# Edits to an antibody Fv against a cyclic-phosphate processing Receiver domain-containing protein

The target is a cyclic-phosphate processing Receiver domain-containing protein from Erysipelotrichales.

Target sequence: MKKIFVDDKRTFSAAKKYGYNCVRTYQQCITLLSVFKDIDAINLDYDLGGEETGLDILIYMKQNNIKVREIYIHSTHLEGVKEMEKFIKYNFKDVDYLYCPYSE

Starting Fv, numbered sequentially along each chain: VH: EVQLVESGGGLVQPGGSLRLSCAASGFTFSDYSMHWVRQAPGKGLEWVGALYVGGITYYNSNLKSRFTISRDTSKNTVYLQMNSLRAEDTAVYYCARNRLPFARGSLGYWGQGTLVTVSS VL: DIQMTQSPSSLSASVGDRVTITCRASESVSSSLSWYQQKPGKAPKLLIYNAKNLQSGVPSRFSGSGSGTDFTLTISSLQPEDFATYYCKQNYSFRNTFGQGTKVEIK

Here is the predicted structure of the unmutated complex.
Amino acid sequence: MKKIFVDDKRTFSAAKKYGYNCVRTYQQCITLLSVFKDIDAINLDYDLGGEETGLDILIYMKQNNIKVREIYIHSTHLEGVKEMEKFIKYNFKDVDYLYCPYSE
Amino acid sequence: EVQLVESGGGLVQPGGSLRLSCAASGFTFSDYSMHWVRQAPGKGLEWVGALYVGGITYYNSNLKSRFTISRDTSKNTVYLQMNSLRAEDTAVYYCARNRLPFARGSLGYWGQGTLVTVSS
Amino acid sequence: DIQMTQSPSSLSASVGDRVTITCRASESVSSSLSWYQQKPGKAPKLLIYNAKNLQSGVPSRFSGSGSGTDFTLTISSLQPEDFATYYCKQNYSFRNTFGQGTKVEIK
């Protein structure tokens, strides 16, 4: 099961129970994406603690033709979520998308 | 070597229009966000707007109705279209590139600036 | 828009002094803050990115600290070439904002 969860602060216990490969950084995330190339799901935060964001991960996925079936966003950064949603809508048209601002 | 060269500044009357250009070299142009920053004589830096990776544009909220940022990737050039110019738009206009190829970040590279003077 | 307020607006200092400049955001910007140095007639130069990280080629006497709303640029021992104007900028929002600047002058 190739699912990726990205968050720089949050505990991973819940995400691991749902089968996610959990990472803290943009670089760790794109390393997994470069190996997998075709994934079942990705669940993104916007603010990753550095200059890189969840939006940059989406841009990487599009530029590198990463196939994904489901995209989730769990960020409370409203401006970032808005731009991530617009990017998904335009560039990942056949992908199931859900906004889940609070990981549960 | 990263280079950014602004051009198109000059004297313009109030109510006029002007298009500034920023010619970029030394990097893969489409991978980076490009910003415009201005500085009125004797004043501080003022962020004008940006064209981010992915085609996203944002503007200083006081300027967005009059200013438009665009790019021509085939010419490695970003533009600032300025309309309905006012005396307070008199400034040196800098273009700048993000430090790294990400949607947001720090301005690691700057051009030399081009002067726009709005005067009757 | 996120307001960035620098303090002080100007200061006078001597070579060798420790200089501290603060920047306060009107709402949290996390660590998305950078510091710039500008000398008269020149383009700004990036000193610090992501609040604390020293840009390549910048002397180690410069350091940054803070997160959230309160940020500090410190010059541990002021040198003659450090007399300039310093700006903070938040990039937490896609709509960036500079502080008003702090001019560091020779005493």

All structures here are computed, so every effect on binding is a prediction rather than a measurement.

## VH Y58K + VH F102R + VL F94Y

Predicted affinity falls steeply with VH Y58K + VH F102R + VL F94Y. In the starting design, VH Tyr58 hydrogen-bonds to target Glu83, VH Phe102 lies against target Tyr26, Glu51, Glu52 and Asp56, and VL Phe94 against target Tyr46, Glu79 and Glu83. The variant cannot be placed reliably, and no single edit can be blamed. Added positive charge apparently does not compensate for disturbing these rings, even on an acidic surface. The starting design remains the incumbent, the best design so far.

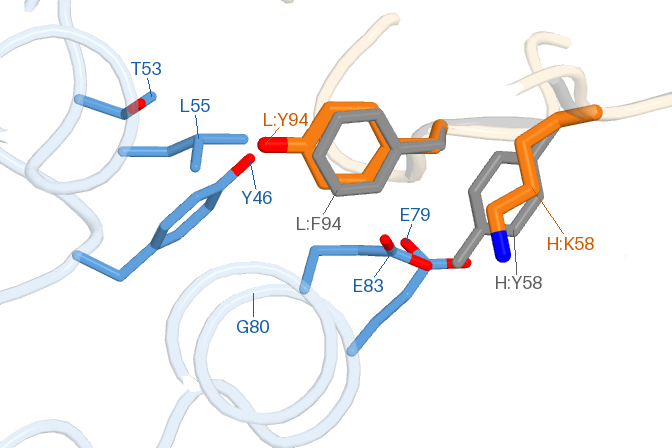
VL F94Y and VH Y58K are overlaid on the earlier pose near target Tyr46, Glu79 and Glu83, with old side chains gray, new ones orange and target residues blue. Only one of the repeated predictions is pictured each time, with dashes for its possible hydrogen bonds; the text follows the consensus of the predictions, so the two can differ.

## VL S31R

VL S31R is predicted to be tolerated, leaving binding about level. In CDR-L1, serine only grazes target Gly49, whereas the longer arginine rests against it, hydrogen-bonds to its backbone and forms a salt bridge with target Asp8. The cost of ordering and desolvating a flexible side chain may cancel these gains. The incumbent stays.

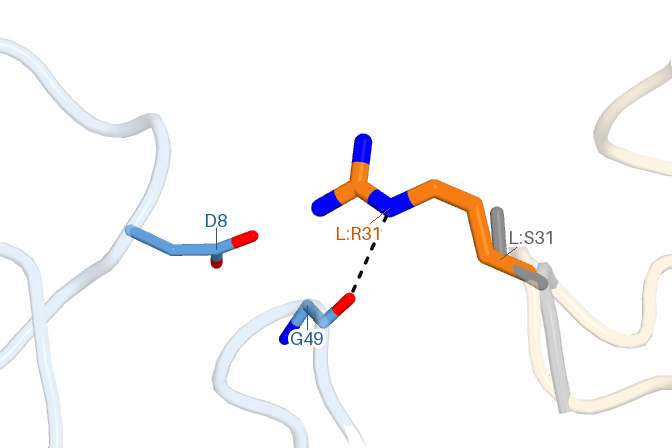
VL S31R is shown with target Asp8 and Gly49.

## VH Y58F

The VH Y58F variant is predicted to bind far worse and is dropped. This CDR-H2 tyrosine both leans on and hydrogen-bonds to Glu83, in a target helix. Phenylalanine keeps the ring but lacks the hydroxyl, and no dependable binding mode emerges. Since nothing else changes, the hydrogen bond is probably an important anchor.

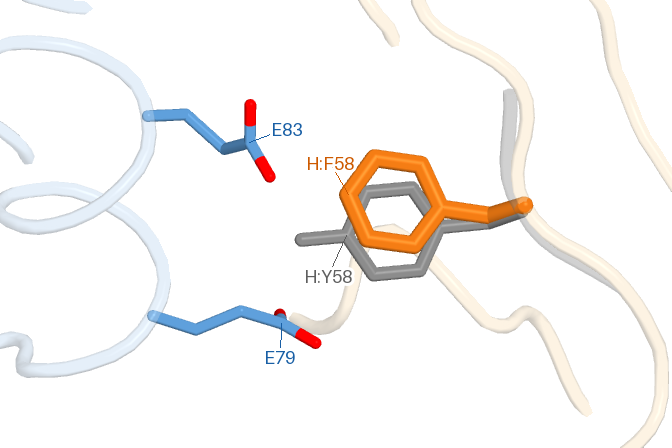
VH Y58F is overlaid on the earlier pose beside target Glu79 and Glu83.

## VH A103S

VH A103S is predicted to be severely damaging, so the incumbent stands. The CDR-H3 alanine sits against target Leu55 while its backbone hydrogen-bonds to target Asp56. The variant's placement is uncertain, but a plausible explanation is that serine brings a hydroxyl into a close, nonpolar contact better suited to a methyl group.

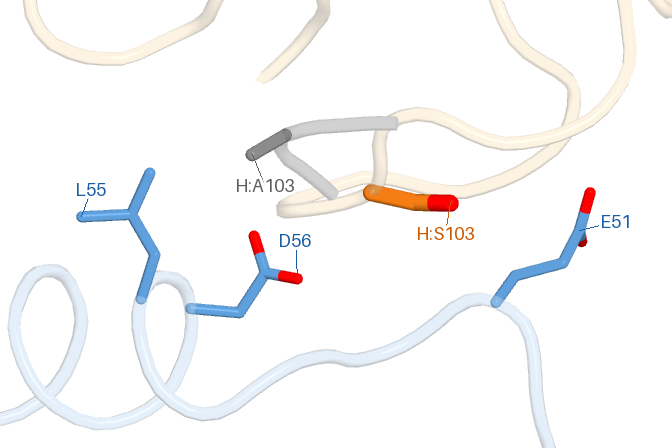
VH A103S is superimposed on the earlier pose near target Glu51, Leu55 and Asp56.

## VH V53A + VH R104N + VL S30K

With VH V53A + VH R104N + VL S30K, predicted affinity falls sharply and the variant is discarded. In the incumbent, VH Val53 touches target Ile59, VH Arg104 lies along target Thr53 and forms a salt bridge with target Asp47, and VL Ser30 hydrogen-bonds to the same aspartate. The edits shrink a hydrophobic side chain and replace both of those Asp47 partners. Their effects cannot be separated, and the modeled complex is too uncertain to show new contacts.

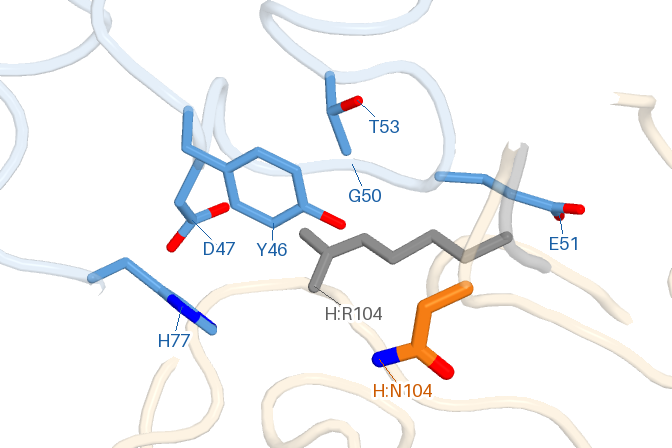
VH R104N appears with target Tyr46, Asp47 and Thr53.

## VH G54L + VH L100Q + VL S31R

Predicted affinity rises with VH G54L + VH L100Q + VL S31R, which becomes the incumbent. In CDR-H2, VH Gly54 makes no lasting contact, but leucine reaches target Leu55, Ile59 and Phe87, a hydrophobic patch suited to its branched side chain. VH Gln100, like the leucine before it, only brushes target Glu51, while VL Arg31 again engages target Gly49. Because VL S31R alone is neutral, VH Leu54 is the likeliest contributor, although this variant does not isolate it.

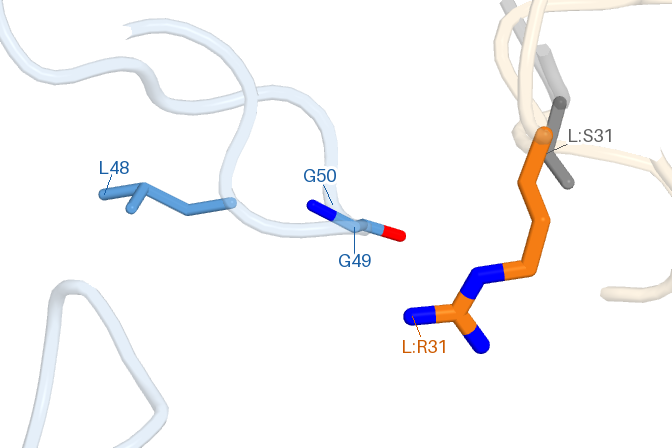
VL S31R is shown beside target Leu48, Gly49 and Gly50.

## VL F94R

VL F94R is predicted to bind much worse than the new incumbent and is not kept. The CDR-L3 phenylalanine rests on target Glu79 and Glu83, with a hydrogen bond from its backbone to Glu79. Arginine might seem a natural partner for glutamates, yet it yields no trustworthy complex. The site seems to favor a flat, nonpolar ring over a complementary charge.

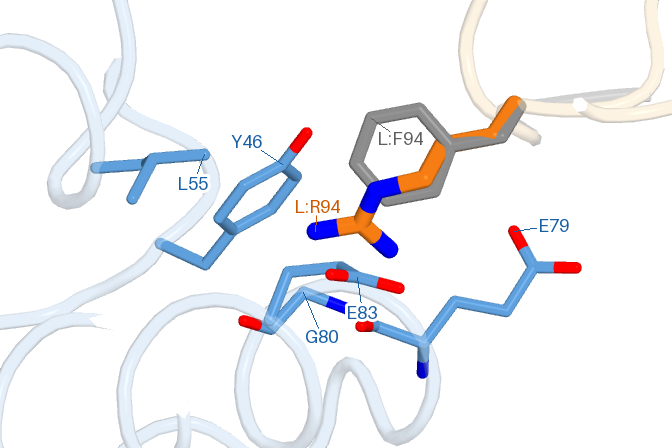
VL F94R is overlaid on the earlier pose near target Tyr46, Glu79 and Glu83.

## VH R104P + VL S93I + VL F94H

The combination VH R104P + VL S93I + VL F94H is predicted to be highly damaging and is set aside. Isoleucine cannot reproduce the side-chain hydrogen bond from VL Ser93 to target Glu79, and histidine offers a smaller, more polar ring than VL Phe94. Proline removes the arginine that lies on target Thr53 and may also distort CDR-H3. Any of these could matter, as the variant has no well-defined placement.

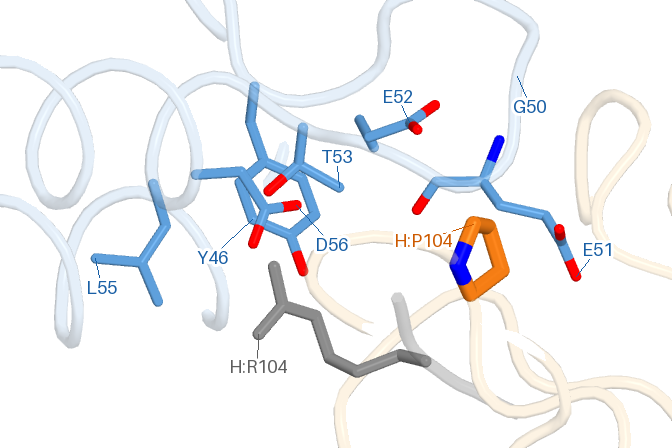
VH R104P is laid onto the earlier pose near target Tyr46, Glu51 and Thr53.

## VH R104P + VH S106G + VL Y92F

A large fall in predicted affinity follows VH R104P + VH S106G + VL Y92F, leaving the incumbent unchanged. Before editing, VH Arg104 meets target Thr53, VH Ser106 skims target Glu51, and VL Tyr92 lies against target Asp47 and His77, its backbone hydrogen-bonded to the latter. The new contacts cannot be read reliably. Proline and glycine together could reshape CDR-H3, though the lost tyrosine hydroxyl may also count.

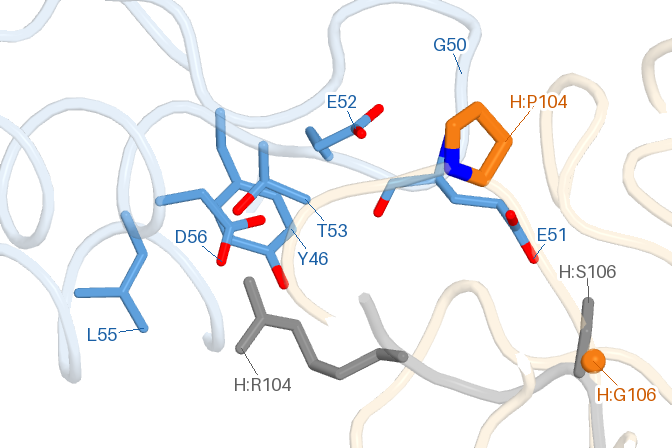
VH R104P and VH S106G are overlaid on the earlier pose near target Glu51 and Thr53.

## VH L54G

The reversion VH L54G is predicted to bind worse. Glycine gives up the contacts with target Leu55, Ile59 and Phe87 and makes no stable replacement. With VH Gln100 and VL Arg31 still present, this isolates a contribution from the leucine, most likely through burial of hydrophobic surface. The incumbent keeps VH Leu54.

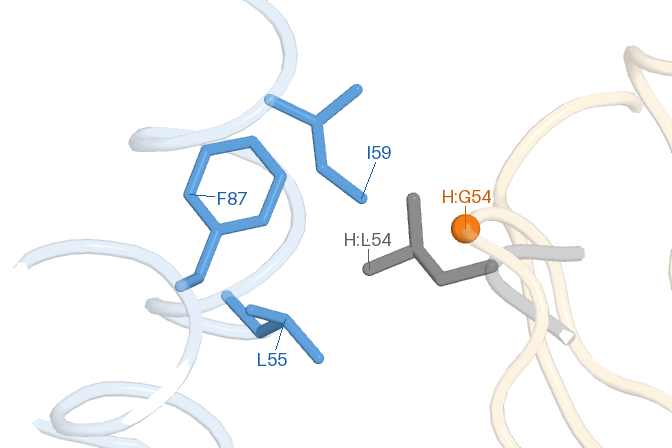
VH L54G is shown with target Leu55, Ile59 and Phe87.

## VH D31S + VH F102H + VL K52N

VH D31S + VH F102H + VL K52N is predicted to be advantageous, and all three edits pass into the incumbent. VH His102 preserves the phenylalanine's contact with target Asp56 and adds packing and a hydrogen bond to target Glu52. A polar ring plausibly suits these acidic neighbors. VH position 31 and VL position 52 make no persistent contact before or after, but indirect effects cannot be excluded. Elsewhere, VL Arg31 loses its packing against target Gly49.

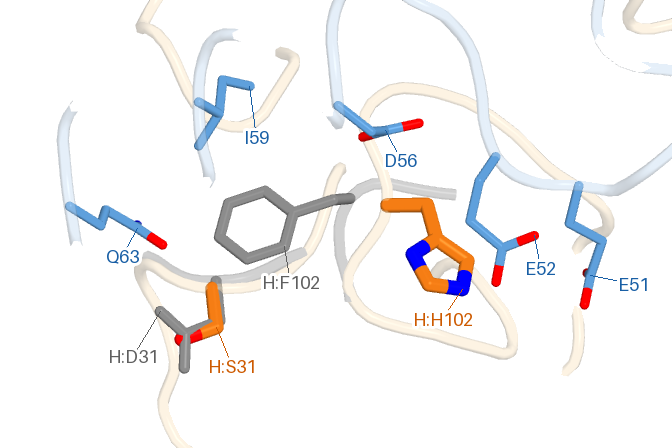
VH F102H and VH D31S appear with target Glu51, Glu52, Asp56, Ile59 and Gln63.

## VH Y58F + VL S30E + VL N50G

Predicted affinity falls heavily with VH Y58F + VL S30E + VL N50G, and the incumbent holds. VH Phe58 loses the hydrogen bond to target Glu83 and scarcely reaches it. VL Glu30 gains a salt bridge with target Lys9, but puts negative charge beside target Asp47, formerly the serine's hydrogen-bond partner. In CDR-L2, VL Gly50 forfeits the asparagine's bond to the backbone of target Gly49 and its contact with target Gly50. New contacts from VH His102 and VH Ser106 to target Glu51 evidently do not offset these costs.

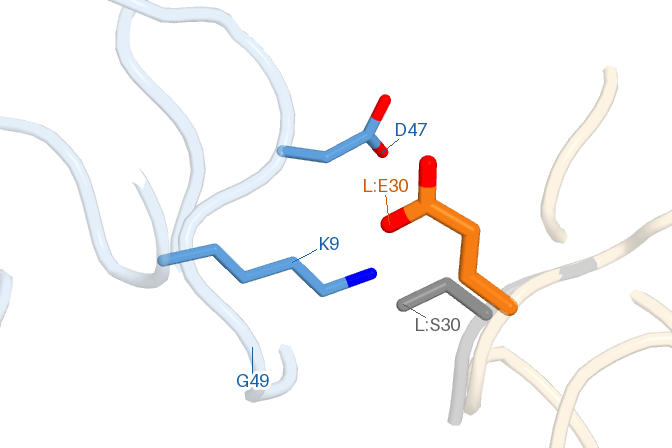
VL S30E is shown with target Lys9, Asp47 and Gly49.

## VH Y58R + VH R99Q + VH R104G

The variant VH Y58R + VH R99Q + VH R104G is predicted to bind far worse and is rejected. It removes the charges behind the salt bridges from VH Arg99 to target Glu51 and from VH Arg104 to target Asp47, along with the tyrosine at target Glu83. No convincing complex results. The salt bridges may matter, but losing VH Tyr58 could be explanation enough.

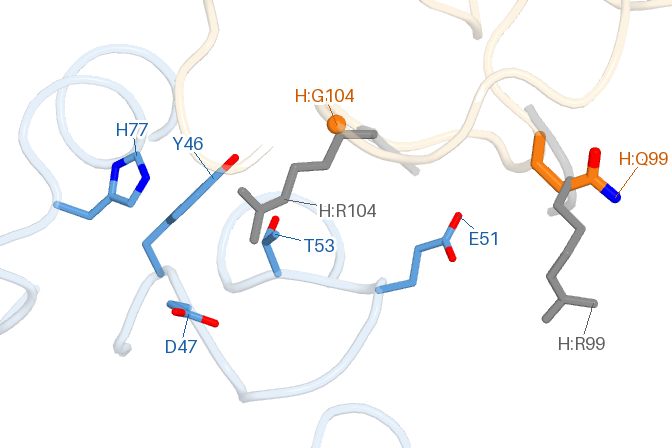
VH R104G and VH R99Q appear near target Asp47, Glu51 and Thr53.

## VH R99Y + VL S30K + VL Y92W

Together, VH R99Y + VL S30K + VL Y92W are predicted to be very damaging, and none is retained. Tyrosine cannot keep the salt bridge to target Glu51, lysine is much longer than the serine bonded to target Asp47, and tryptophan enlarges the ring against target Asp47 and His77. Lost charge pairing and crowding are both possible, but the variant's geometry is too uncertain to tell.

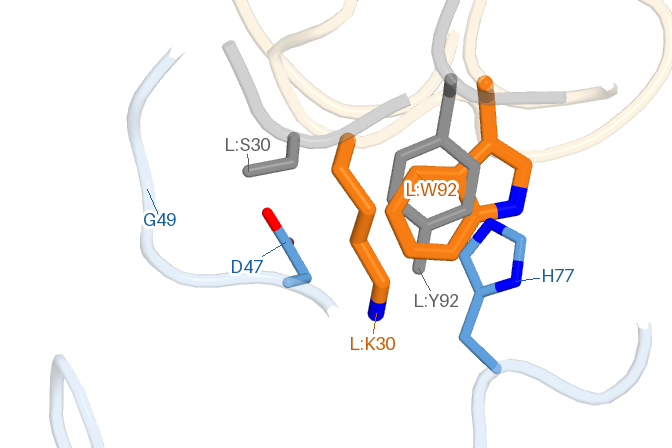
VL Y92W and VL S30K are shown with target Asp47, Gly49 and His77.

## VH I56S

With VH I56S, predicted affinity rises, giving a new incumbent. The CDR-H2 isoleucine merely rests against target Glu83, whereas serine hydrogen-bonds to both Glu83 and target Lys86. A small hydroxyl that can donate and accept hydrogen bonds seems well matched to this charged helical surface. Nearby, VH Leu54 gains a backbone hydrogen bond to target Lys86 and loses touch with target Ile59, while VH His102 gains contact with target Glu51.

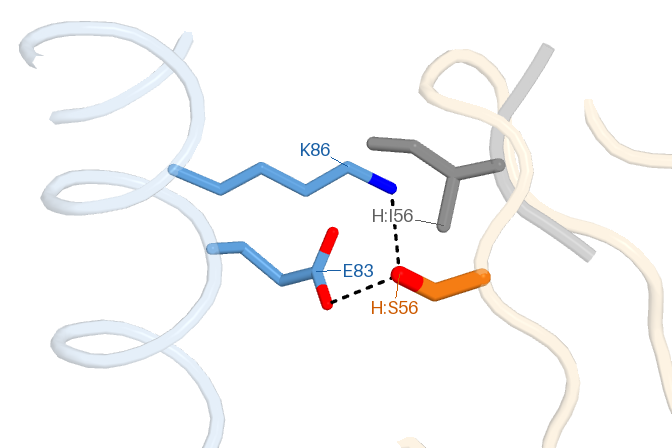
VH I56S is shown with target Glu83 and Lys86.

## The accumulated edits

The best design overall carries VH D31S + G54L + I56S + L100Q + F102H and VL S31R + K52N. It is predicted to bind far better than the starting Fv, with a confidently modeled interface.

Final sequence: VH: EVQLVESGGGLVQPGGSLRLSCAASGFTFSSYSMHWVRQAPGKGLEWVGALYVLGSTYYNSNLKSRFTISRDTSKNTVYLQMNSLRAEDTAVYYCARNRQPHARGSLGYWGQGTLVTVSS VL: DIQMTQSPSSLSASVGDRVTITCRASESVSRSLSWYQQKPGKAPKLLIYNANNLQSGVPSRFSGSGSGTDFTLTISSLQPEDFATYYCKQNYSFRNTFGQGTKVEIK

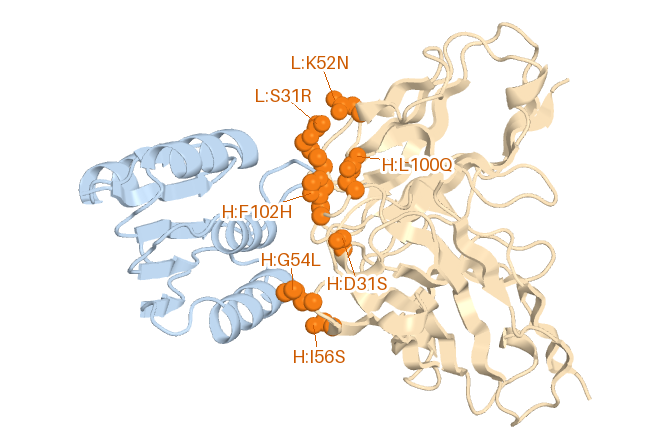
The whole final complex shows the target in pale blue, the binder in pale orange and the side chains that differ from the start as orange spheres.

## What the target wants from a binder

Against the target's helices, the predictions favor closely matched side chains, each supported by a single-edit variant. They favor a hydrophobic VH Leu54 on target Leu55 and Phe87, a small polar VH Ser56 bonding to target Glu83 and Lys86, and the hydroxyl of VH Tyr58 at Glu83. They also favor a small nonpolar VH Ala103 against target Leu55 and an aromatic VL Phe94 over target Tyr46, His77, Glu79 and Glu83.

At the remaining positions, the evidence comes from combined edits and is less certain. It favors VH Arg99 and VH Arg104 opposite target Glu51 and Asp47, a polar ring at VH position 102, and VL Tyr92 beside target His77. Compact hydrogen-bonding residues appear to suit VL positions 30, 50 and 93, which meet target Asp47, Gly49 and Glu79 respectively.

The predictions argue against removing the hydroxyl at VH position 58 or adding one at VH position 103 and, more tentatively, against proline at VH position 104 or an acid next to target Asp47. Although the site is acidic, they give no support to trading the binder's contacting aromatic rings for lysine or arginine.